User: A glutamate on one strand of the target, a RelE/StbE family toxin from Ignavibacteria, takes hydrogen bonds from four consecutive residues of this nanobody's CDR2. How do changes to the nanobody affect binding?

Target: MNKLVLSPHFKKAYKKIVRKIPLLQEQIDSSIKLLEKDIYDVKLKTHKLSGELLGCYACSCGYDCRIIFTIEEEDNVQIILLITIGTHDEIY

Starting nanobody: EVQLQASGGGLVQAGGSLRLSCAASRSIADYLSPGWYRQAPGKQRELVASILILGTKNYPDSVKGRFAISRDNAENTVYLQMNSLKPEDTAVYYCNTRDFALRGFWGQGTQVTVSS

Here is the predicted structure of the unmutated complex.
Amino acid sequence: MNKLVLSPHFKKAYKKIVRKIPLLQEQIDSSIKLLEKDIYDVKLKTHKLSGELLGCYACSCGYDCRIIFTIEEEDNVQIILLITIGTHDEIY
Amino acid sequence: EVQLQASGGGLVQAGGSLRLSCAASRSIADYLSPGWYRQAPGKQRELVASILILGTKNYPDSVKGRFAISRDNAENTVYLQMNSLKPEDTAVYYCNTRDFALRGFWGQGTQVTVSS
Repeated sequence: MNKLVLSPHFKKAYKKIVRKIPLLQEQIDSSIKLLEKDIYDVKLKTHKLSGELLGCYACSCGYDCRIIFTIEEEDNVQIILLITIGTHDEIY
Repeated sequence: EVQLQASGGGLVQAGGSLRLSCAASRSIADYLSPGWYRQAPGKQRELVASILILGTKNYPDSVKGRFAISRDNAENTVYLQMNSLKPEDTAVYYCNTRDFALRGFWGQGTQVTVSS
């Protein structure tokens, strides 16, 4: 039922963070797989964002690592759009 | 850099309606979550409506059922229909959007005043 869509910006940000912190790649890939299976898995610590990012969600992808995404529905399919990834300071 | 211009504010009696418009200098289809915020004197700015890429709309409980956001991608415009207005809705209304790098863009505000 869930469909995972990676934005072009997410793909660029993914390459950037993995190049900077290669040890995060396994945790990031694990988080992406969990998002496809269950966005509310306890390991993800998924939460709604507030303020200027209201309508977005964030989840954990390792120490100081966040994936920002939206959840929408189209034709009874839940679309999870990955917007960006980065450290807490890079995103917030 | 997108430039946003809000318009359509004014003075209205309680129970009345207003429609706000936010014109964008570039396509709003390329932006993550166009939305409307408001700020009353002495208070923090608060969200009143937003719309996501595929059309999902978000509202706080204080306006749910009374306000409706919509967009017209061909006209690069976002609208806020405000019905059943209350004096508590008196504020400067701002439109905003955010790109995929999460950079925020704000327009000039438009004053809405609701008299009792």

Reply: That is target Glu72, numbering sequentially along each chain. All structures and binding effects here are computed, not measured. Each variant is compared with the current lead, initially the starting nanobody.

User: What does Leu54Phe do in CDR2?

Reply: Binder Leu54 packs against target Glu72 and Ile79, and makes a backbone hydrogen bond to Glu72. Predicted binding is essentially unchanged, so the lead stays. Phenylalanine keeps the same contacts, suggesting room for a ring but little gain from it.

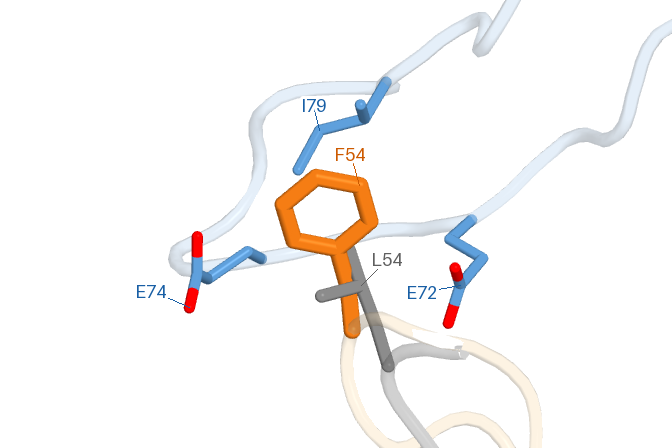
Leu54Phe beside target Glu72, Glu74 and Ile79, with the old side chain gray, the new one orange and target residues blue. Throughout, dashed lines are the polar contacts of just the one model drawn; the text goes by what most predictions agree on, which may be fewer bonds.

User: And Leu102Phe, in CDR3?

Reply: Binder Leu102 nestles against target Leu53, Ile68 and Thr84. Predicted binding is much weaker, and no reliable pose emerges. This largely hydrophobic spot may be too tight for a rigid ring.

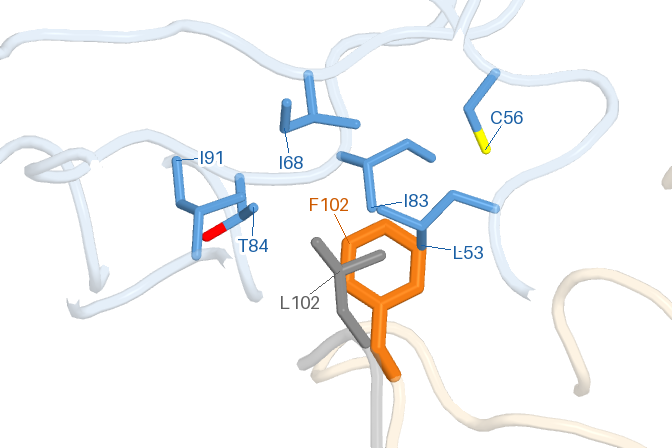
Leu102Phe among target Leu53, Ile68 and Thr84.

User: What about Gly55Leu?

Reply: Binder Gly55 makes a backbone hydrogen bond to target Glu72. The calculation strongly disfavors the change, leaving the pose uncertain. Glycine may permit a turn that leucine strains.

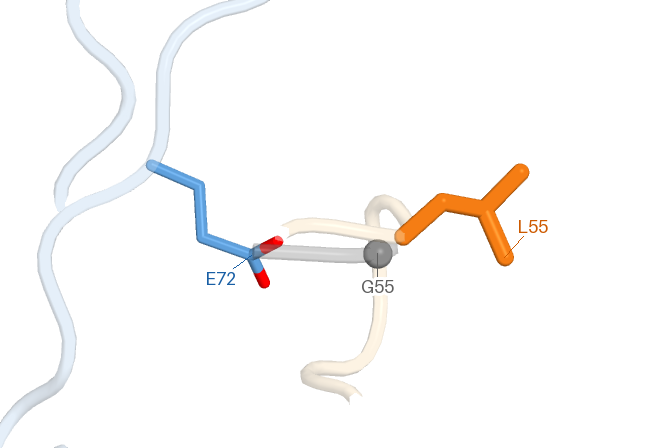
Gly55Leu near target Glu72.

User: How does Leu32Tyr fare in CDR1?

Reply: Binder Leu32 rests on target Ile83. Predicted binding is far weaker, with no dependable placement. Burying a hydroxyl beside that nonpolar side chain could be costly.

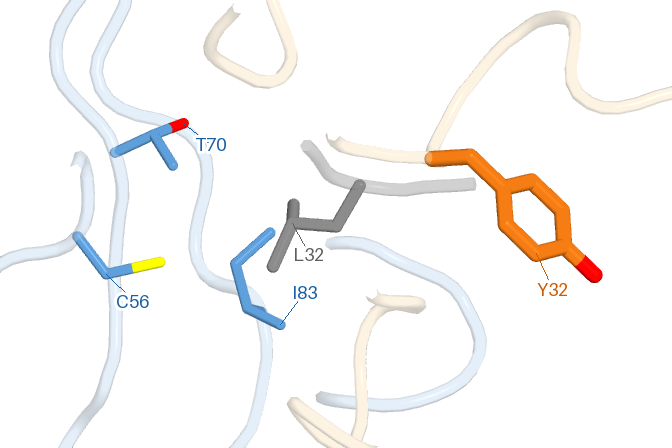
Leu32Tyr overlaid on the lead's pose, with target Cys56, Thr70 and Ile83.

User: Thr56Phe?

Reply: Binder Thr56 packs against target Glu72 and hydrogen-bonds to it through both backbone and side chain. The variant is heavily disfavored by the calculation. Its pose is unresolved, but losing the hydroxyl probably deprives the glutamate of a partner.

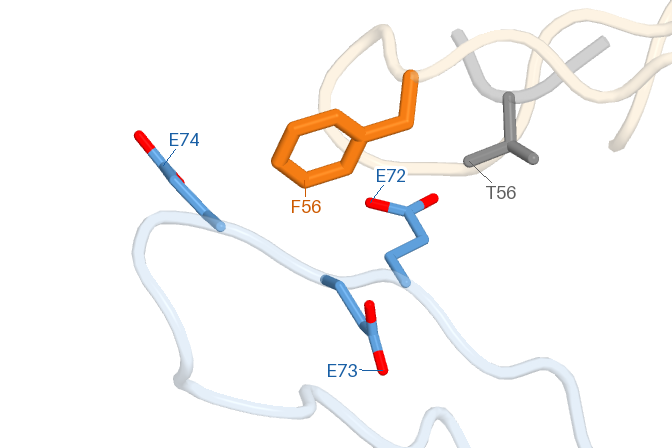
Thr56Phe beside target Glu72, Glu73 and Glu74.

User: What happens with Ser33Val + Leu52Met + Gly55Asp + Phe100Leu?

Reply: Binder Ser33 has no steady contact, Leu52 touches target Thr70 and Glu72, Gly55 bonds to Glu72, and Phe100 lies against Ser7, His9 and Ile83. Predicted binding is weaker, without a trustworthy pose. The aspartate might repel Glu72, but no single change can be blamed.

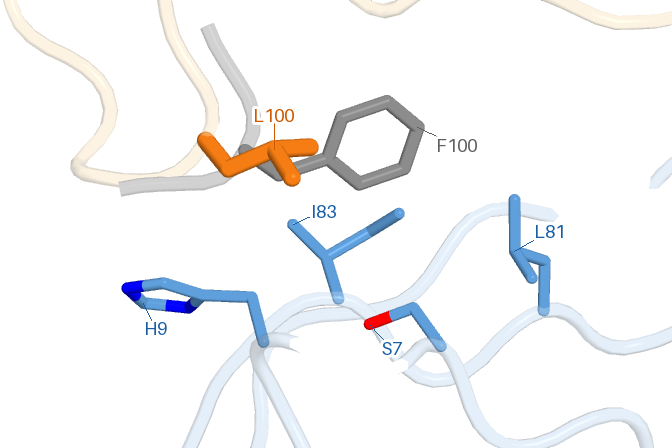
Phe100Leu with target Ser7, His9, Leu81 and Ile83.

User: And Leu52Glu alone?

Reply: Binder Leu52 lies across target Thr70 and Glu72. Predicted binding is much weaker, and the model finds no convincing arrangement. A carboxylate so near Glu72 would likely be repelled.

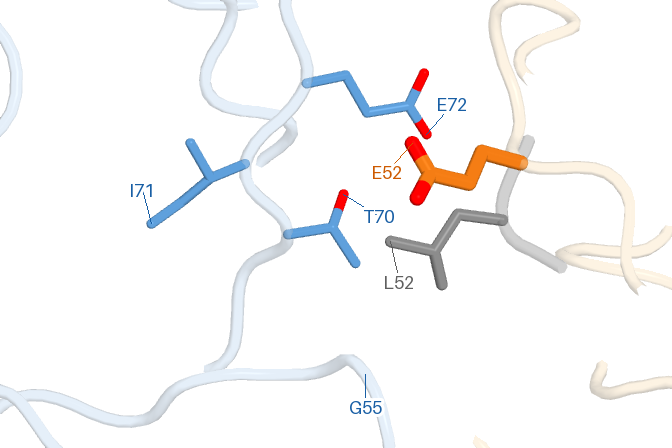
Leu52Glu near target Thr70 and Glu72.

User: Leu52Ile?

Reply: This replaces the same leucine on target Thr70 and Glu72 with its isomer. The calculation strongly disfavors it and yields no firm pose. Hydrophobicity is evidently not enough, and branching next to the backbone may fit poorly.

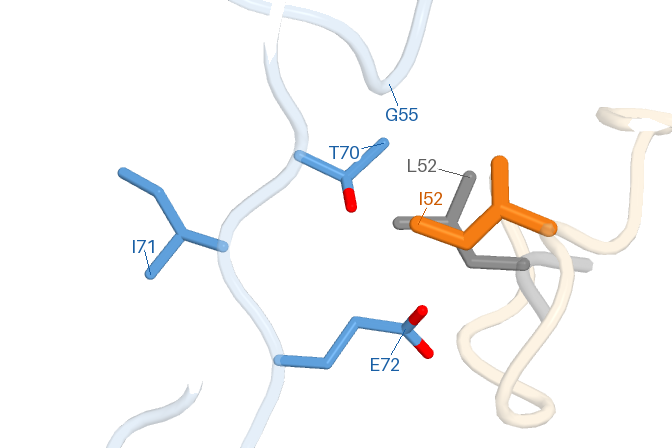
Leu52Ile near target Thr70 and Glu72.

User: Leu52Phe?

Reply: A ring now replaces the leucine touching target Thr70 and Glu72. Predicted binding is about level, and the lead stays. Phenylalanine keeps both contacts and adds target Gly55, while binder Asn58 reaches target Leu54. However, binder Arg98 loses its packing on target Glu52 and Leu53, and binder Phe100 loses His9, so gains and losses may cancel.

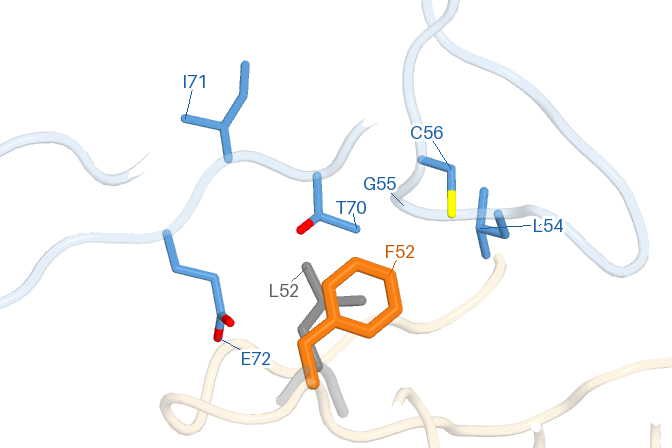
Leu52Phe with target Gly55, Thr70 and Glu72.

User: What does Arg98Tyr do in CDR3?

Reply: Binder Arg98 forms a salt bridge with target Glu52, hydrogen-bonds to its backbone, and packs against it and Leu53. Predicted binding is weaker, with the pose in doubt. Tyrosine offers bulk but cannot replace the charge pairing.

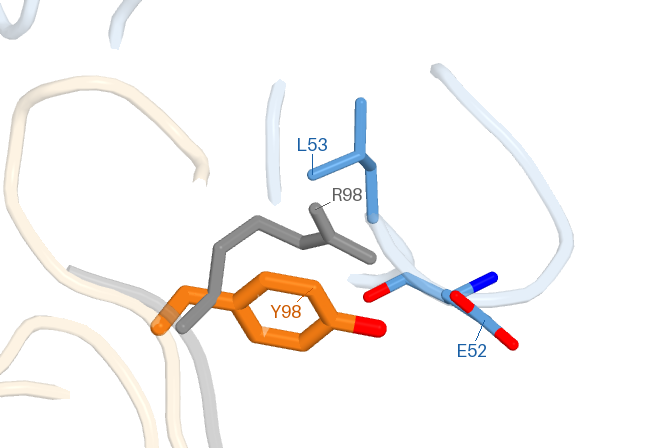
Arg98Tyr beside target Glu52 and Leu53.

User: And Arg98Ser?

Reply: This replaces the same arginine, which pairs with target Glu52 and leans on Leu53. Predicted binding is far weaker, and no pose is secure. Serine lacks both charge and reach, which may explain the larger loss.

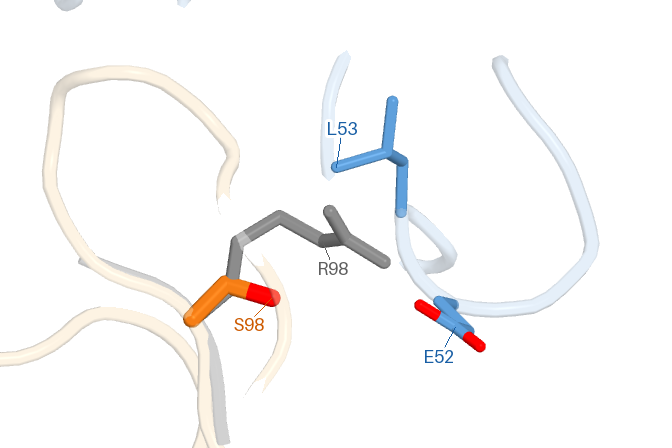
Arg98Ser beside target Glu52 and Leu53.

User: What about Ser33Leu in CDR1?

Reply: Binder Ser33 makes no consistent contact with the target. The calculation favors this variant, which becomes the current lead. Leucine reaches target Leu53 and Cys56, probably covering nonpolar surface that serine leaves open.

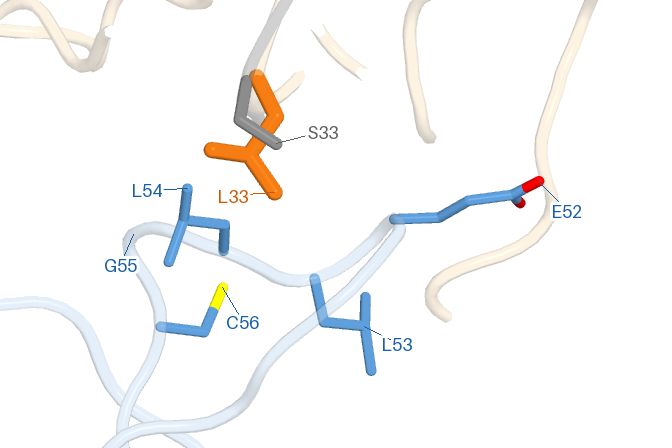
Ser33Leu along the target loop from Glu52 to Cys56.

User: How about Ser50Gly + Leu54His + Arg98Pro + Phe100Met?

Reply: Binder Ser50 grazes target Leu54, binder Leu54 contacts Glu72 and Ile79, and Arg98 pairs with target Glu52. In this lead, binder Phe100 touches Ser7, His9, Leu81 and Ile83, with a backbone hydrogen bond to His9. Predicted binding is much weaker, with no clear pose. Losing the arginine is a plausible cause, though the changes are not separated.

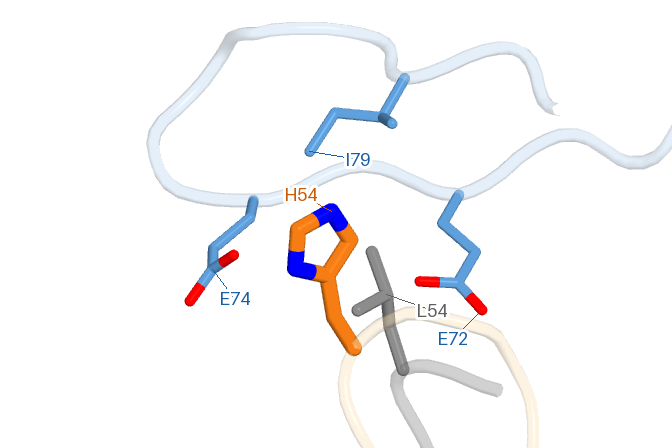
Leu54His near target Glu72, Glu74 and Ile79.

User: Ser50Leu + Leu52Asp + Asn58Ser + Phe100Leu?

Reply: Binder Ser50 and Asn58 brush target Leu54, and Asn58 also skims target Gly55. Binder Leu52 sits on Thr70 and Glu72, and Phe100 on Ser7, His9, Leu81 and Ile83. The set is strongly disfavored by the calculation and cannot be placed reliably. An acid near Glu72 echoes Leu52Glu, but any of these changes could contribute.

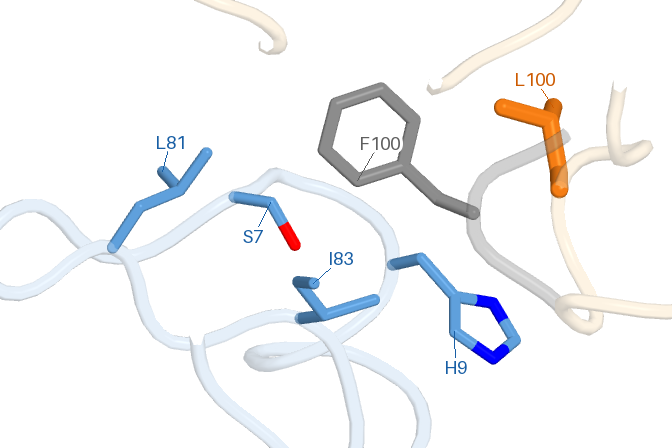
Phe100Leu among target Ser7, His9, Leu81 and Ile83.

User: And Ile28Leu + Ile53Pro + Leu54Phe + Ala101Gly?

Reply: Binder Ile28 has no steady contact, Ile53 and Leu54 make backbone hydrogen bonds to target Glu72, Leu54 also packs on Glu72 and Ile79, and Ala101 touches His9. Predicted binding is stronger, and all four changes enter the lead.

Binder Pro53 gives up its hydrogen bond but meets target Leu81, as does Phe54, which keeps its other contacts. Binder Leu28 stays clear, Gly101 only grazes His9, Leu52 gains target Gly55, and Phe100 loses Leu81. Better coverage of Leu81 may help, but no change earns individual credit, and Leu54Phe alone was neutral earlier.

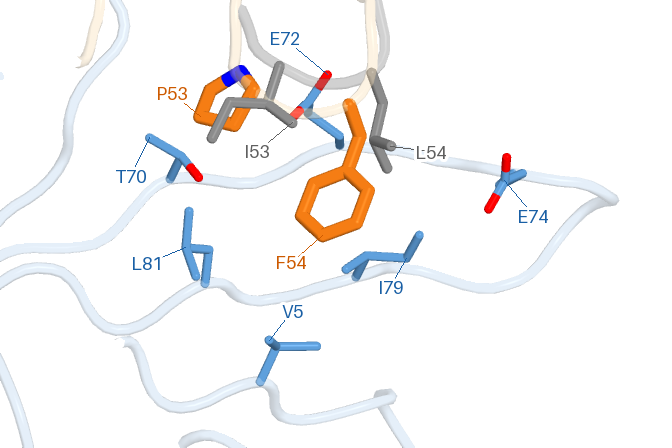
Ile53Pro + Leu54Phe with target Glu72, Ile79 and Leu81.

User: What does Leu32Phe do?

Reply: Binder Leu32 touches only target Ile83. The calculation favors the change, making this the current lead. The ring spans target Cys56, Thr70 and Ile83, although binder Leu47 loses target Leu54 and binder Leu52 loses target Gly55. Broader nonpolar packing probably outweighs those losses. Tyrosine's poor result may reflect its hydroxyl, though it was tried in a different background.

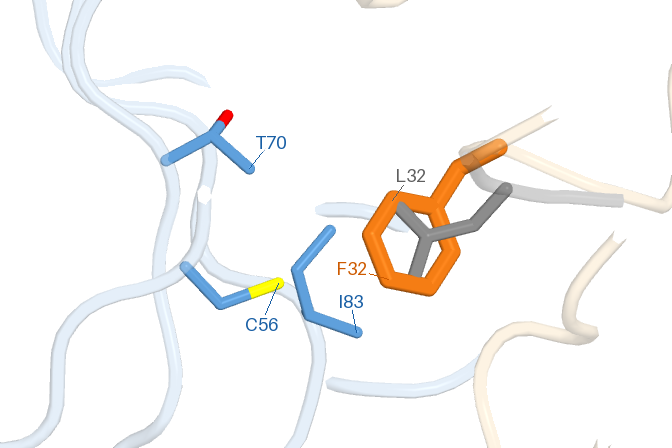
Leu32Phe with target Cys56, Thr70 and Ile83.

User: Which design is best overall?

Reply: The one carrying Ile28Leu + Leu32Phe + Ser33Leu + Ile53Pro + Leu54Phe + Ala101Gly. Its predicted binding is far stronger than the start's, with a confidently modelled interface.

Final nanobody: EVQLQASGGGLVQAGGSLRLSCAASRSLADYFLPGWYRQAPGKQRELVASILPFGTKNYPDSVKGRFAISRDNAENTVYLQMNSLKPEDTAVYYCNTRDFGLRGFWGQGTQVTVSS

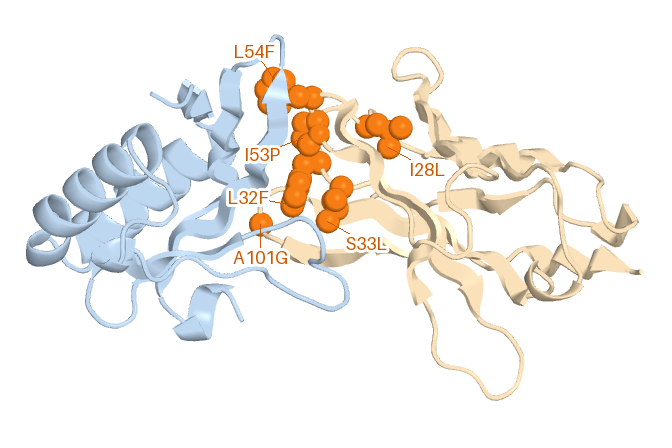
The final complex, with the target pale blue, the binder pale orange and side chains differing from the start as orange spheres.

User: So what does this target want from a binder?

Reply: The predictions favor nonpolar packing around two polar anchors. Target Glu72 takes hydrogen bonds from the binder's backbone at 54 to 56 and from Thr56's hydroxyl, while target Glu52 pairs with binder Arg98.

On the binder, they favor phenylalanine at 32, leucine or phenylalanine at 52, glycine at 55 and leucine at 102. Leucine at 33 helps, though its contacts are not evident in the final model. Pro53 and Phe54 cover target Leu81, but are supported only as part of a group. Binder Phe100 covers Ser7, His9 and Ile83, and is never changed alone.

The predictions argue against glutamate or isoleucine at binder position 52, leucine at 55, phenylalanine at 56 or 102, tyrosine at 32, and giving up Arg98.